# A nanobody against a Bet v I/Major latex protein domain

The starting design was a 113-residue nanobody with no reliably predicted position on its target, a Bet v I/Major latex protein domain-containing protein from Rhamnaceae.

Target sequence: MEATTTTTTSDDDDEGDWVLLWRLRRRRVIGFFKAFVLDAHNILPKTVPQNIQKIDIISGNGGPGTVYKVHFGAASHFKYMLHQTDAVDTQNLTYGYTVPEGDILRAVLEKITYDMKFEANQDGGSIVKNKFTYYTKGDIKINEDQLRIGKDKVAGSYKGVEAYLVANPDAYN

Starting nanobody: QVQLQESGGGLVQAGGSLRLSCAASGNISSFLNMGWYRQAPGKEREFVAAIYPQDLTDYADSVKGRFTISRDNAKNTVYLQMNSLKPEDTAVYYCASGGREYWGQGTQVTVSS

This is the structural model for those sequences.
């Protein structure tokens, strides 16, 4: 097993290994966590169907060890990925998962891991910090364009869910 | 295709209790997150309670402390235990998937004073 690559994205973060999500003024962070982490299999096909066609629960009950099959939508060059939940912490609002299989790995990656933390913003919104770790096969190097494309798709999912919550203030309270 | 069927409604005096059940069948992947909603005559449907994985629950302020949502994953069934019922709780109660894509047909709860 070879090289670990850790990458980060930030709009407002001057440091970190995390992606910041834009704020919902009247949405508690727990509502976004409920939607994006606990109900992703329903909300993502609803909000970003062009990127995610459907999500099947292969096994598990939403906790650690749960396996989903994500079927990508027509706008994606990829067909599917498996998504395995590593950890869910509803008190600290953290969520870890692994993509161990799927054509998103493009024969160059062994797996991708994601470690997320959800925090309340000072202005009443939410901040999502997401650490991406890419595990390459052998000595293969990932160029930055491939990393940016993966990060852009994840950021789009945050935006899609955010828009839904703004339009549906009674959802996921 | 997912089907939700509520049961357990009825007529009860104020201060009494009822337990609603929501049996789910079909594509199981839609049942990780379930909720209860209610609609009184002439009013909009309102949120009552929801249950998520890892024992996370949520309640409308009007029912906190009186209602308890629970489920039995082996039976694909969600419950709403309603205690200390008030006339204001009179409504048709619906269960729904977390994404609110699938709804049951509803069960009437009537609380007399």
């Amino acid at each position: 097993m070879e090289a670990t690559t850790t990458t980060t994205t930030s709009d407002d973060d001057d440091e970190g290994d995390w992606v910041l999500l834009w704020r919902l003024r009247r949405r508690r962070v727990i509502g976004f966590f409920k939607a994006f982490v606990l109900d992703a299999h329903n909300i993502l096909p609803k909000t970003v169907p062009q990127n995610i066609q459907k999500i099947d629960i292969i096994s598990g009950n939403g906790g650690p060890g749960t396996v989903y099959k994500v079927h990508f939508g027509a706008a994606s060059h990829f067909k599917y990925m498996l998504h395995q939940t590593d950890a869910v912490d509803t008190q600290n609002l953290t969520y870890g998962y692994t993509v161990p299989e799927g054509d998103i790995l493009r024969a160059v990656l062994e797996k991708i891991t994601y470690d997320m933390k959800f925090e309340a913003n000072q202005d009443g919104g939410s901040i999502v910090k997401n650490k991406f770790t890419y595990y390459t096969k052998g000595d293969i190097k990932i160029n930055e364009d491939q990393l940016r494309i993966g990060k852009d798709k994840v950021a789009g999912s945050y935006k899609g869910v955010e828009a839904y919550l703004v339009a549906n203030p009674d959802a996921y309270n | 295709q997912v089907q939700l069927q509520e049961s357990g409604g009825g007529l009860v005096q104020a201060g009494g209790s009822l337990r609603l059940s929501c049996a789910a069948s079909g594509n199981i992947s839609s049942f990780l997150n379930m909720g209860w909603y209610r609609q009184a005559p002439g009013k909009e449907r309102e949120f009552v309670a929801a249950i998520y994985p890892q024992d996370l629950t949520d309640y409308a302020d009007s029912v906190k402390g009186r209602f308890t949502i629970s489920r039995d994953n082996a039976k694909n069934t969600v419950y709403l235990q309603m205690n200390s019922l008030k006339p204001e709780d009179t409504a048709v109660y619906y269960c729904a998937s977390g994404g609110r894509e699938y709804w049951g047909q509803g069960t009437q709860v009537t609380v007399s004073s």

All structures and binding outcomes described here were computed, not measured. Each candidate was made from the best design so far, called the baseline, and compared with it. Residues are numbered sequentially along each chain, not by an antibody convention.

## Candidate 1: Q54R/L56Y

Swapping in Q54R/L56Y was predicted to weaken binding. The mutations put a positive charge and an aromatic ring into the binder's CDR2 loop. Neither design docked convincingly, so contacts could not explain the decline, and the pair was dropped.

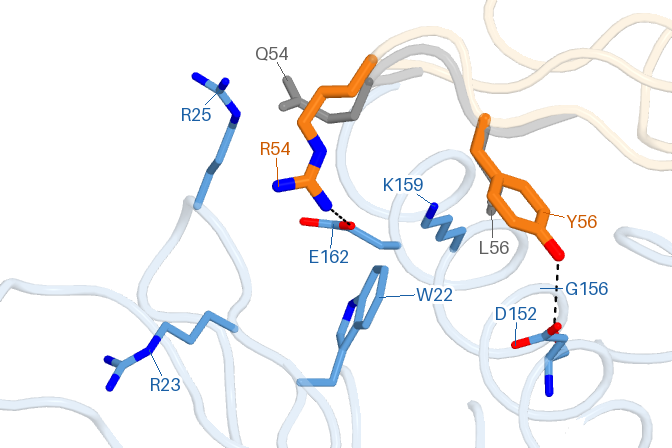
Q54R/L56Y near target Arg23, Arg25 and Asp152, with the old binder laid onto the new pose, old side chains in gray, new ones in orange and target residues in blue. Dashes in these pictures mark polar contacts in a single prediction; a bond that most other predictions lack is treated as absent in the text.

## Candidate 2: Q54W/G99H

In the presence of Q54W/G99H, modelled binding appeared diminished. Both CDR2 and CDR3 gained a ring, but the binder's placement stayed uncertain and neither mutation could be singled out. The starting design remained the baseline.

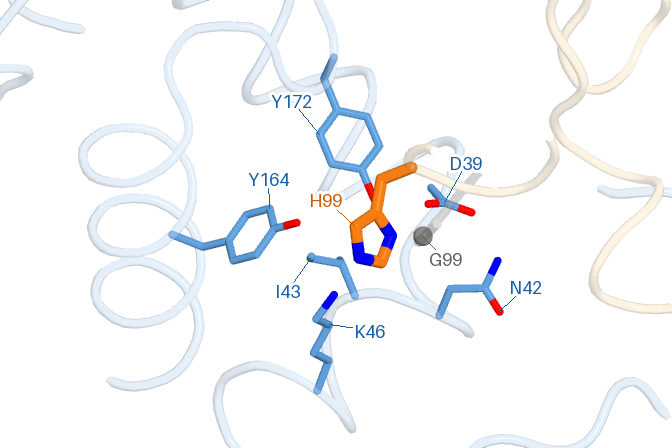
G99H with target Asn42, Ile43, Lys46 and Tyr164.

## Candidate 3: L56E

The predicted verdict on L56E was reduced binding. A carboxylate replaced a hydrophobic CDR2 side chain, again with no dependable pose from which to read a cause. Leu56 was kept.

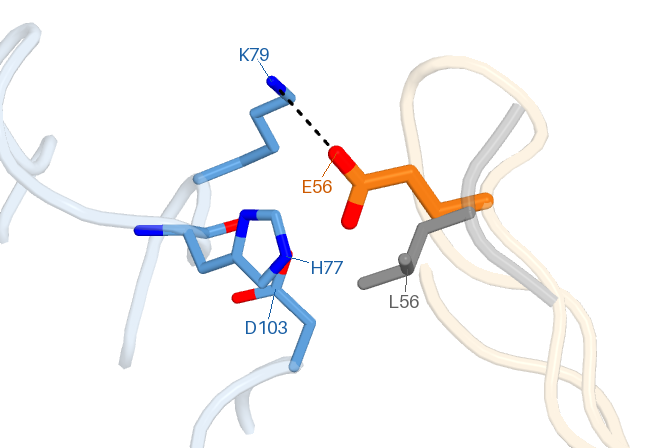
L56E near target His77, Lys79 and Asp103, with the old binder laid onto the new pose.

## Candidate 4: G99M

Swapping in G99M gave a stronger predicted binder, and one with a defined pose. Where glycine had offered no side chain, Met99 of CDR3 lay against the target's helical residues Asn42, Ile43, Lys46 and Tyr164. Flexible and nonpolar, methionine probably anchored the loop by fitting among the isoleucine, the tyrosine ring and the lysine's hydrocarbon stem. This candidate became the baseline.

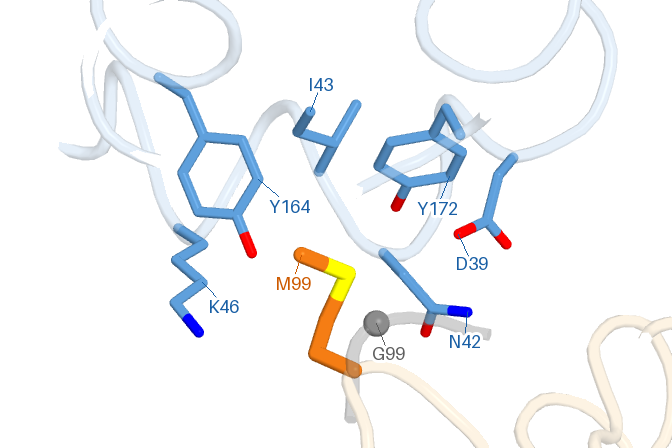
G99M with target Asn42, Ile43, Lys46 and Tyr164.

## Candidate 5: L56N

With L56N present, computed binding appeared greatly diminished. The binder's Leu56 had rested on target Lys34 and Leu38, and with asparagine the complex lost its defined pose. A short polar amide was presumably a poor cover for these helical side chains, in keeping with the earlier result for glutamate. Leucine stayed.

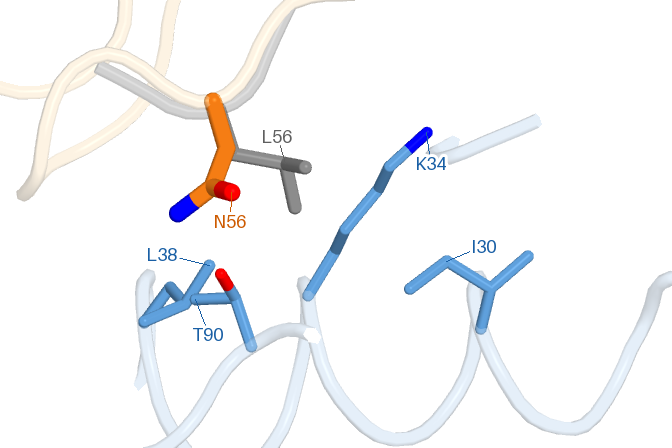
L56N laid onto the earlier design's pose, beside target Lys34, Leu38 and Thr90.

## Candidate 6: S29T

The verdict on S29T was essentially unchanged predicted binding. Ser29 of CDR1 had touched target Ile57 and formed a backbone hydrogen bond to His41. Threonine kept only the Ile57 contact, while the binder's Leu56 exchanged target Leu38 for Thr90. The added methyl group brought no evident benefit and was not adopted.

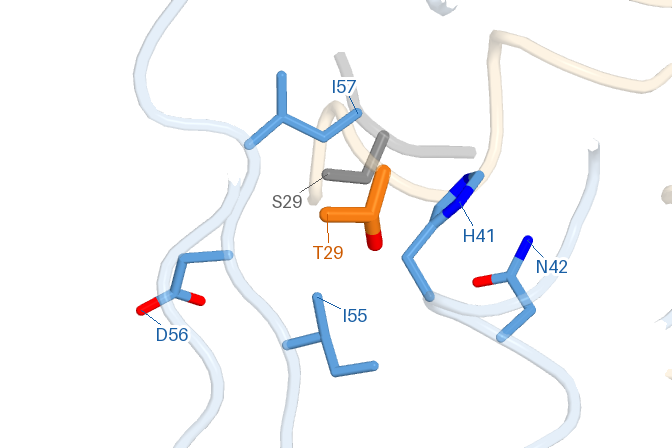
S29T with target His41 and Ile57.

## Candidate 7: Q54L

Swapping in Q54L was expected to leave an about equally good binder. The binder's Gln54 had hydrogen-bonded to the backbone of target Gly63 and touched Val88 and Thr90. Leucine made only nonpolar contact, with Gly63 and Val88, and binder Leu56 lost touch with target Leu38. The hydrogen bond thus seemed dispensable, but the baseline stood.

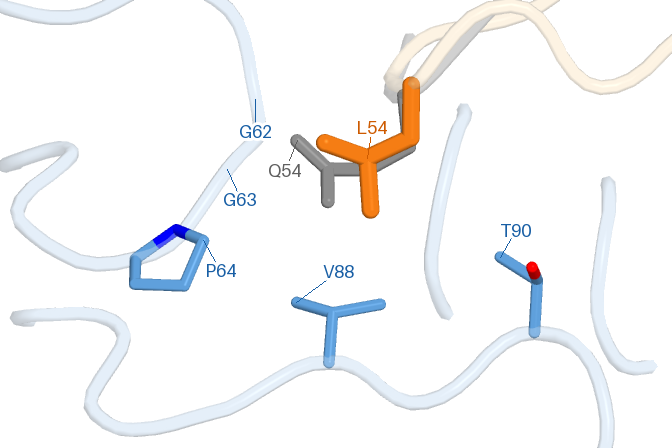
Q54L with target Gly63, Val88 and Thr90.

## Candidate 8: L32R/G98S

In the presence of L32R/G98S, modelled binding appeared enhanced. In CDR3, Gly98 had only grazed target Asn42, whereas Ser98 hydrogen-bonded to Asp39, a natural partner for a hydroxyl. In CDR1, Leu32 had lain against target His41, Ile57 and Asn61. Arg32 found no stable partner, but the neighbouring Phe31 took over that surface. Binder Leu56 lost its contact with target Leu38. This comparison could not apportion the gain, and both mutations entered the baseline.

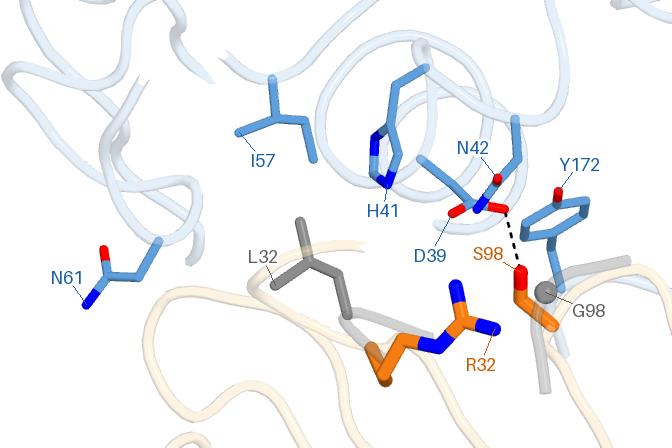
L32R/G98S with target Asp39, His41, Asn42, Ile57 and Asn61.

## Candidate 9: S98G

The computed verdict on S98G was sharply reduced binding. The hydrogen bond to target Asp39 disappeared, and glycine merely brushed Asp39, Ala171 and Tyr172. Because Arg32 was still present, this reversal isolated the serine and suggested that it had driven the preceding gain. Ser98 was retained.

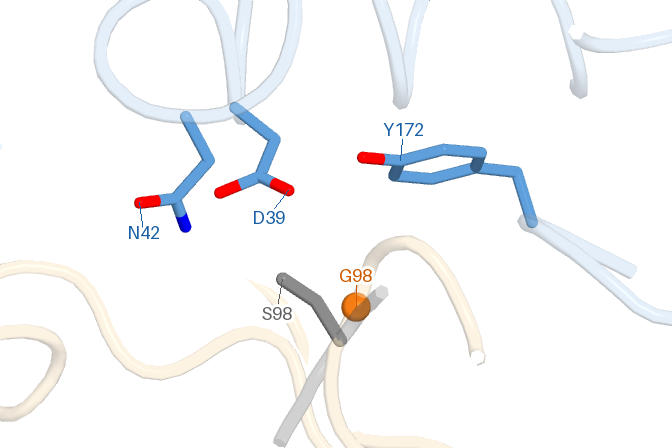
S98G with target Asp39, Asn42 and Tyr172.

## Candidate 10: S98R/R100N

Swapping in S98R/R100N gave a far weaker predicted binder. In the baseline, Ser98 had bonded to target Asp39 and Arg100 had leaned on Asp170, but the candidate could not be placed reliably. Arginine might have been too long for the serine's site, although the two mutations were not separated. Both were discarded.

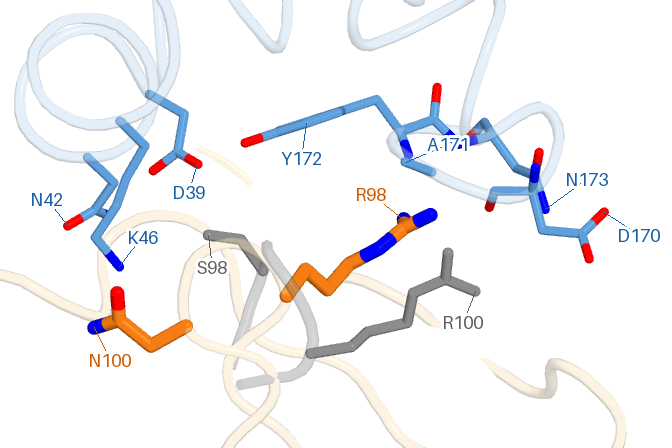
S98R/R100N laid onto the earlier design's pose, near target Asp39, Asp170 and Tyr172.

## Candidate 11: S30T/M99F

With S30T/M99F present, modelled binding appeared severely diminished. The binder's Ser30 had hydrogen-bonded to the backbone of target Gly60, and Met99 had nestled among Asn42, Ile43, Lys46, Tyr164 and Tyr172. No trustworthy pose survived the change. A rigid ring might have fitted less well than methionine, but phenylalanine, like histidine earlier, came with a second mutation that could have been responsible. The baseline was unchanged.

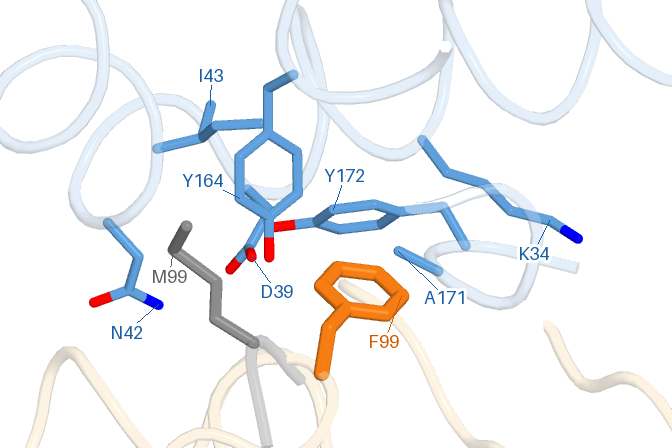
M99F laid onto the earlier design's pose, among target Asn42, Ile43, Tyr164 and Tyr172.

## Candidate 12: R100L

The predicted verdict on R100L was greatly improved binding. Arg100 of CDR3 had touched target Asp170 without forming a salt bridge, and leucine contacted both Asp170 and Ala171. The binder's Ser98 now lay against target Tyr172 with a hydrogen bond between their backbones, and its Tyr52 bonded to the backbone of Asn173. Binder Gln54 gave up its contact with Thr90.

The compact nonpolar side chain apparently let the target's C-terminal tail settle against the binder, so a nearby acidic residue had not made arginine the better choice. This candidate became the baseline.

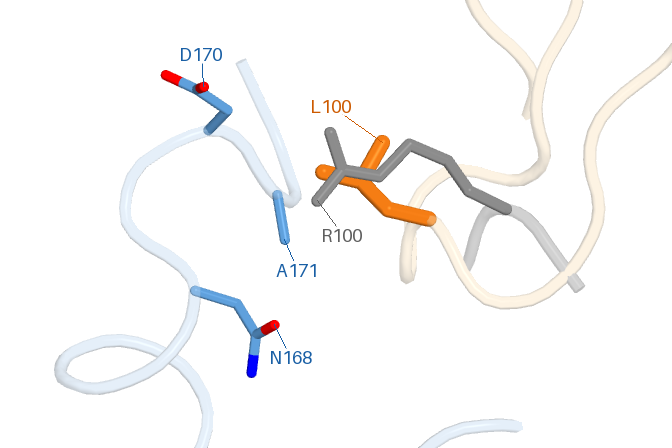
R100L with target Asn168, Asp170 and Ala171.

## Candidate 13: N33Y

Swapping in N33Y was predicted to leave a much weaker binder. Asn33 of CDR1 had hydrogen-bonded to target Asp39 and to the backbone of Leu38, whereas tyrosine held no lasting contact. The binder's Ser98 gained a bond to Asn42 but lost its backbone pairing with Tyr172, and its Pro53 left Gly62. The large ring probably could not reproduce the amide's close polar fit to the helix. Asn33 stayed.

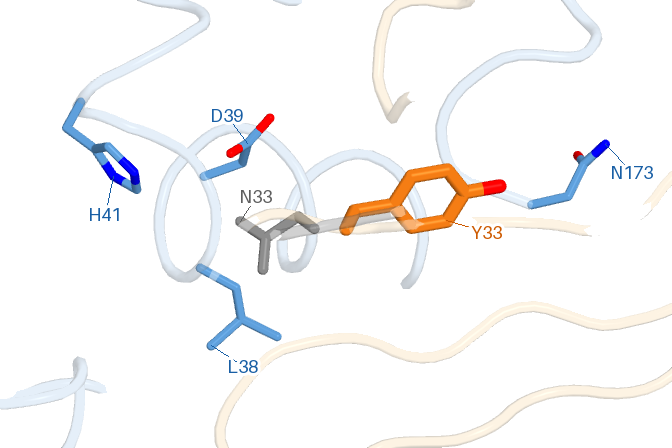
N33Y with target Leu38, Asp39 and His41.

## Candidate 14: S98G

In the presence of S98G, now alongside Leu100, computed binding appeared diminished. Glycine preserved the backbone hydrogen bond with target Tyr172 but lost the serine's packing against it. Binder Pro53 also parted from Gly62, and new contacts from CDR1, Ser29 with target His41 and Arg32 with Ile57 and Gly60, did not compensate. The surviving backbone bond may explain why the penalty was milder than before. Serine was again kept.

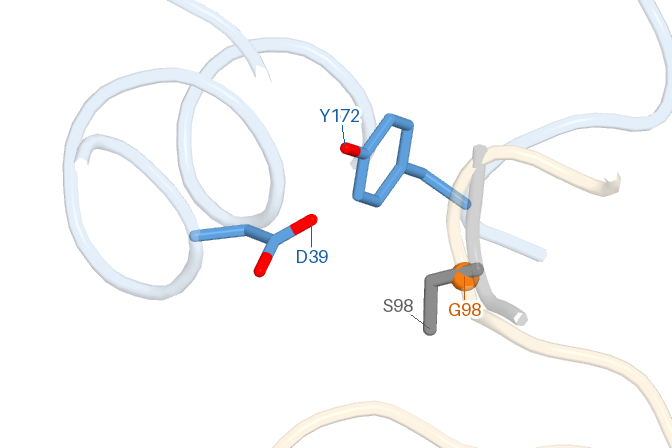
S98G with target Asp39 and Tyr172.

## Candidate 15: P53W

The modelled verdict on P53W was reduced binding. Pro53 of CDR2 had sat against target Leu38 and Gly62. Tryptophan left Leu38 and spread across His41, Ile57, Asn61, Gly62, Thr66 and Tyr68. Meanwhile, binder Tyr52 lost its bond to Asn173, and Gln54 lost contact with Gly63 and Val88. The indole's wider reach seemed to come at the expense of its neighbours, and proline was retained.

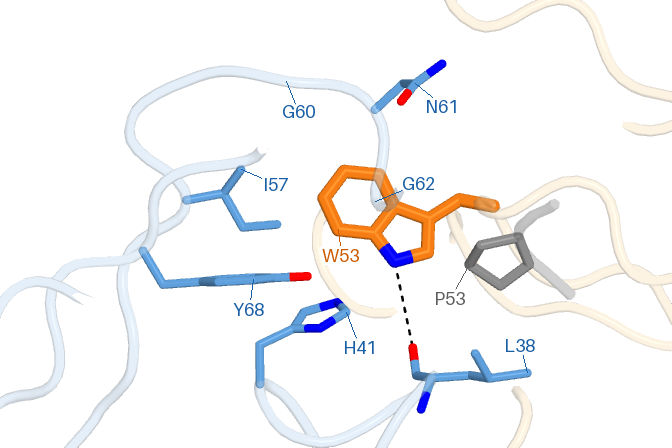
P53W with target Leu38, His41, Ile57, Gly62 and Tyr68.

## The resulting design

The best design was candidate 12, carrying L32R/G98S/G99M/R100L. It was predicted to bind far better than the starting nanobody, through a confidently modelled interface.

Final sequence: QVQLQESGGGLVQAGGSLRLSCAASGNISSFRNMGWYRQAPGKEREFVAAIYPQDLTDYADSVKGRFTISRDNAKNTVYLQMNSLKPEDTAVYYCASSMLEYWGQGTQVTVSS

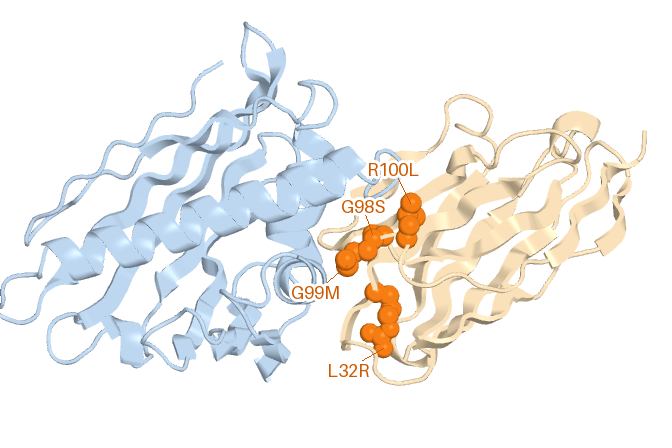
The whole final complex, with the target in pale blue, the binder in pale orange and side chains that differ from the start as orange spheres.

## What the target wanted from a binder

The predictions favored a CDR3 that engaged both the target's helices and its C-terminal tail. This meant a small serine at binder position 98 against Tyr172, a flexible nonpolar methionine at 99 among Asn42, Ile43, Lys46, Tyr164 and Tyr172, and leucine at 100 beside Asp170 and Ala171. Elsewhere they favored the short amide of binder Asn33 at target Leu38 and Asp39, a compact Pro53 at Leu38 and Gly62, and a hydrophobic Leu56 against Lys34 and Thr90.

Other modelled contacts were never probed by mutation. Binder Phe31 covered the His41 and Ile57 surface, Tyr52 spanned helix and tail, and framework residues Tyr37 and Phe47 met Asp170 and Asn173. Binder Asp58 and Glu101 formed salt bridges with target Lys34 and Lys46, respectively.

Threonine at binder position 29 and leucine at 54 were tolerated without gain. The predictions argued against glycine at 98 or 99, arginine at 100, asparagine or glutamate at 56, and bulky aromatics at 33 or 53. Rings at 99 and arginine at 98 were suspect, though seen only in paired mutations.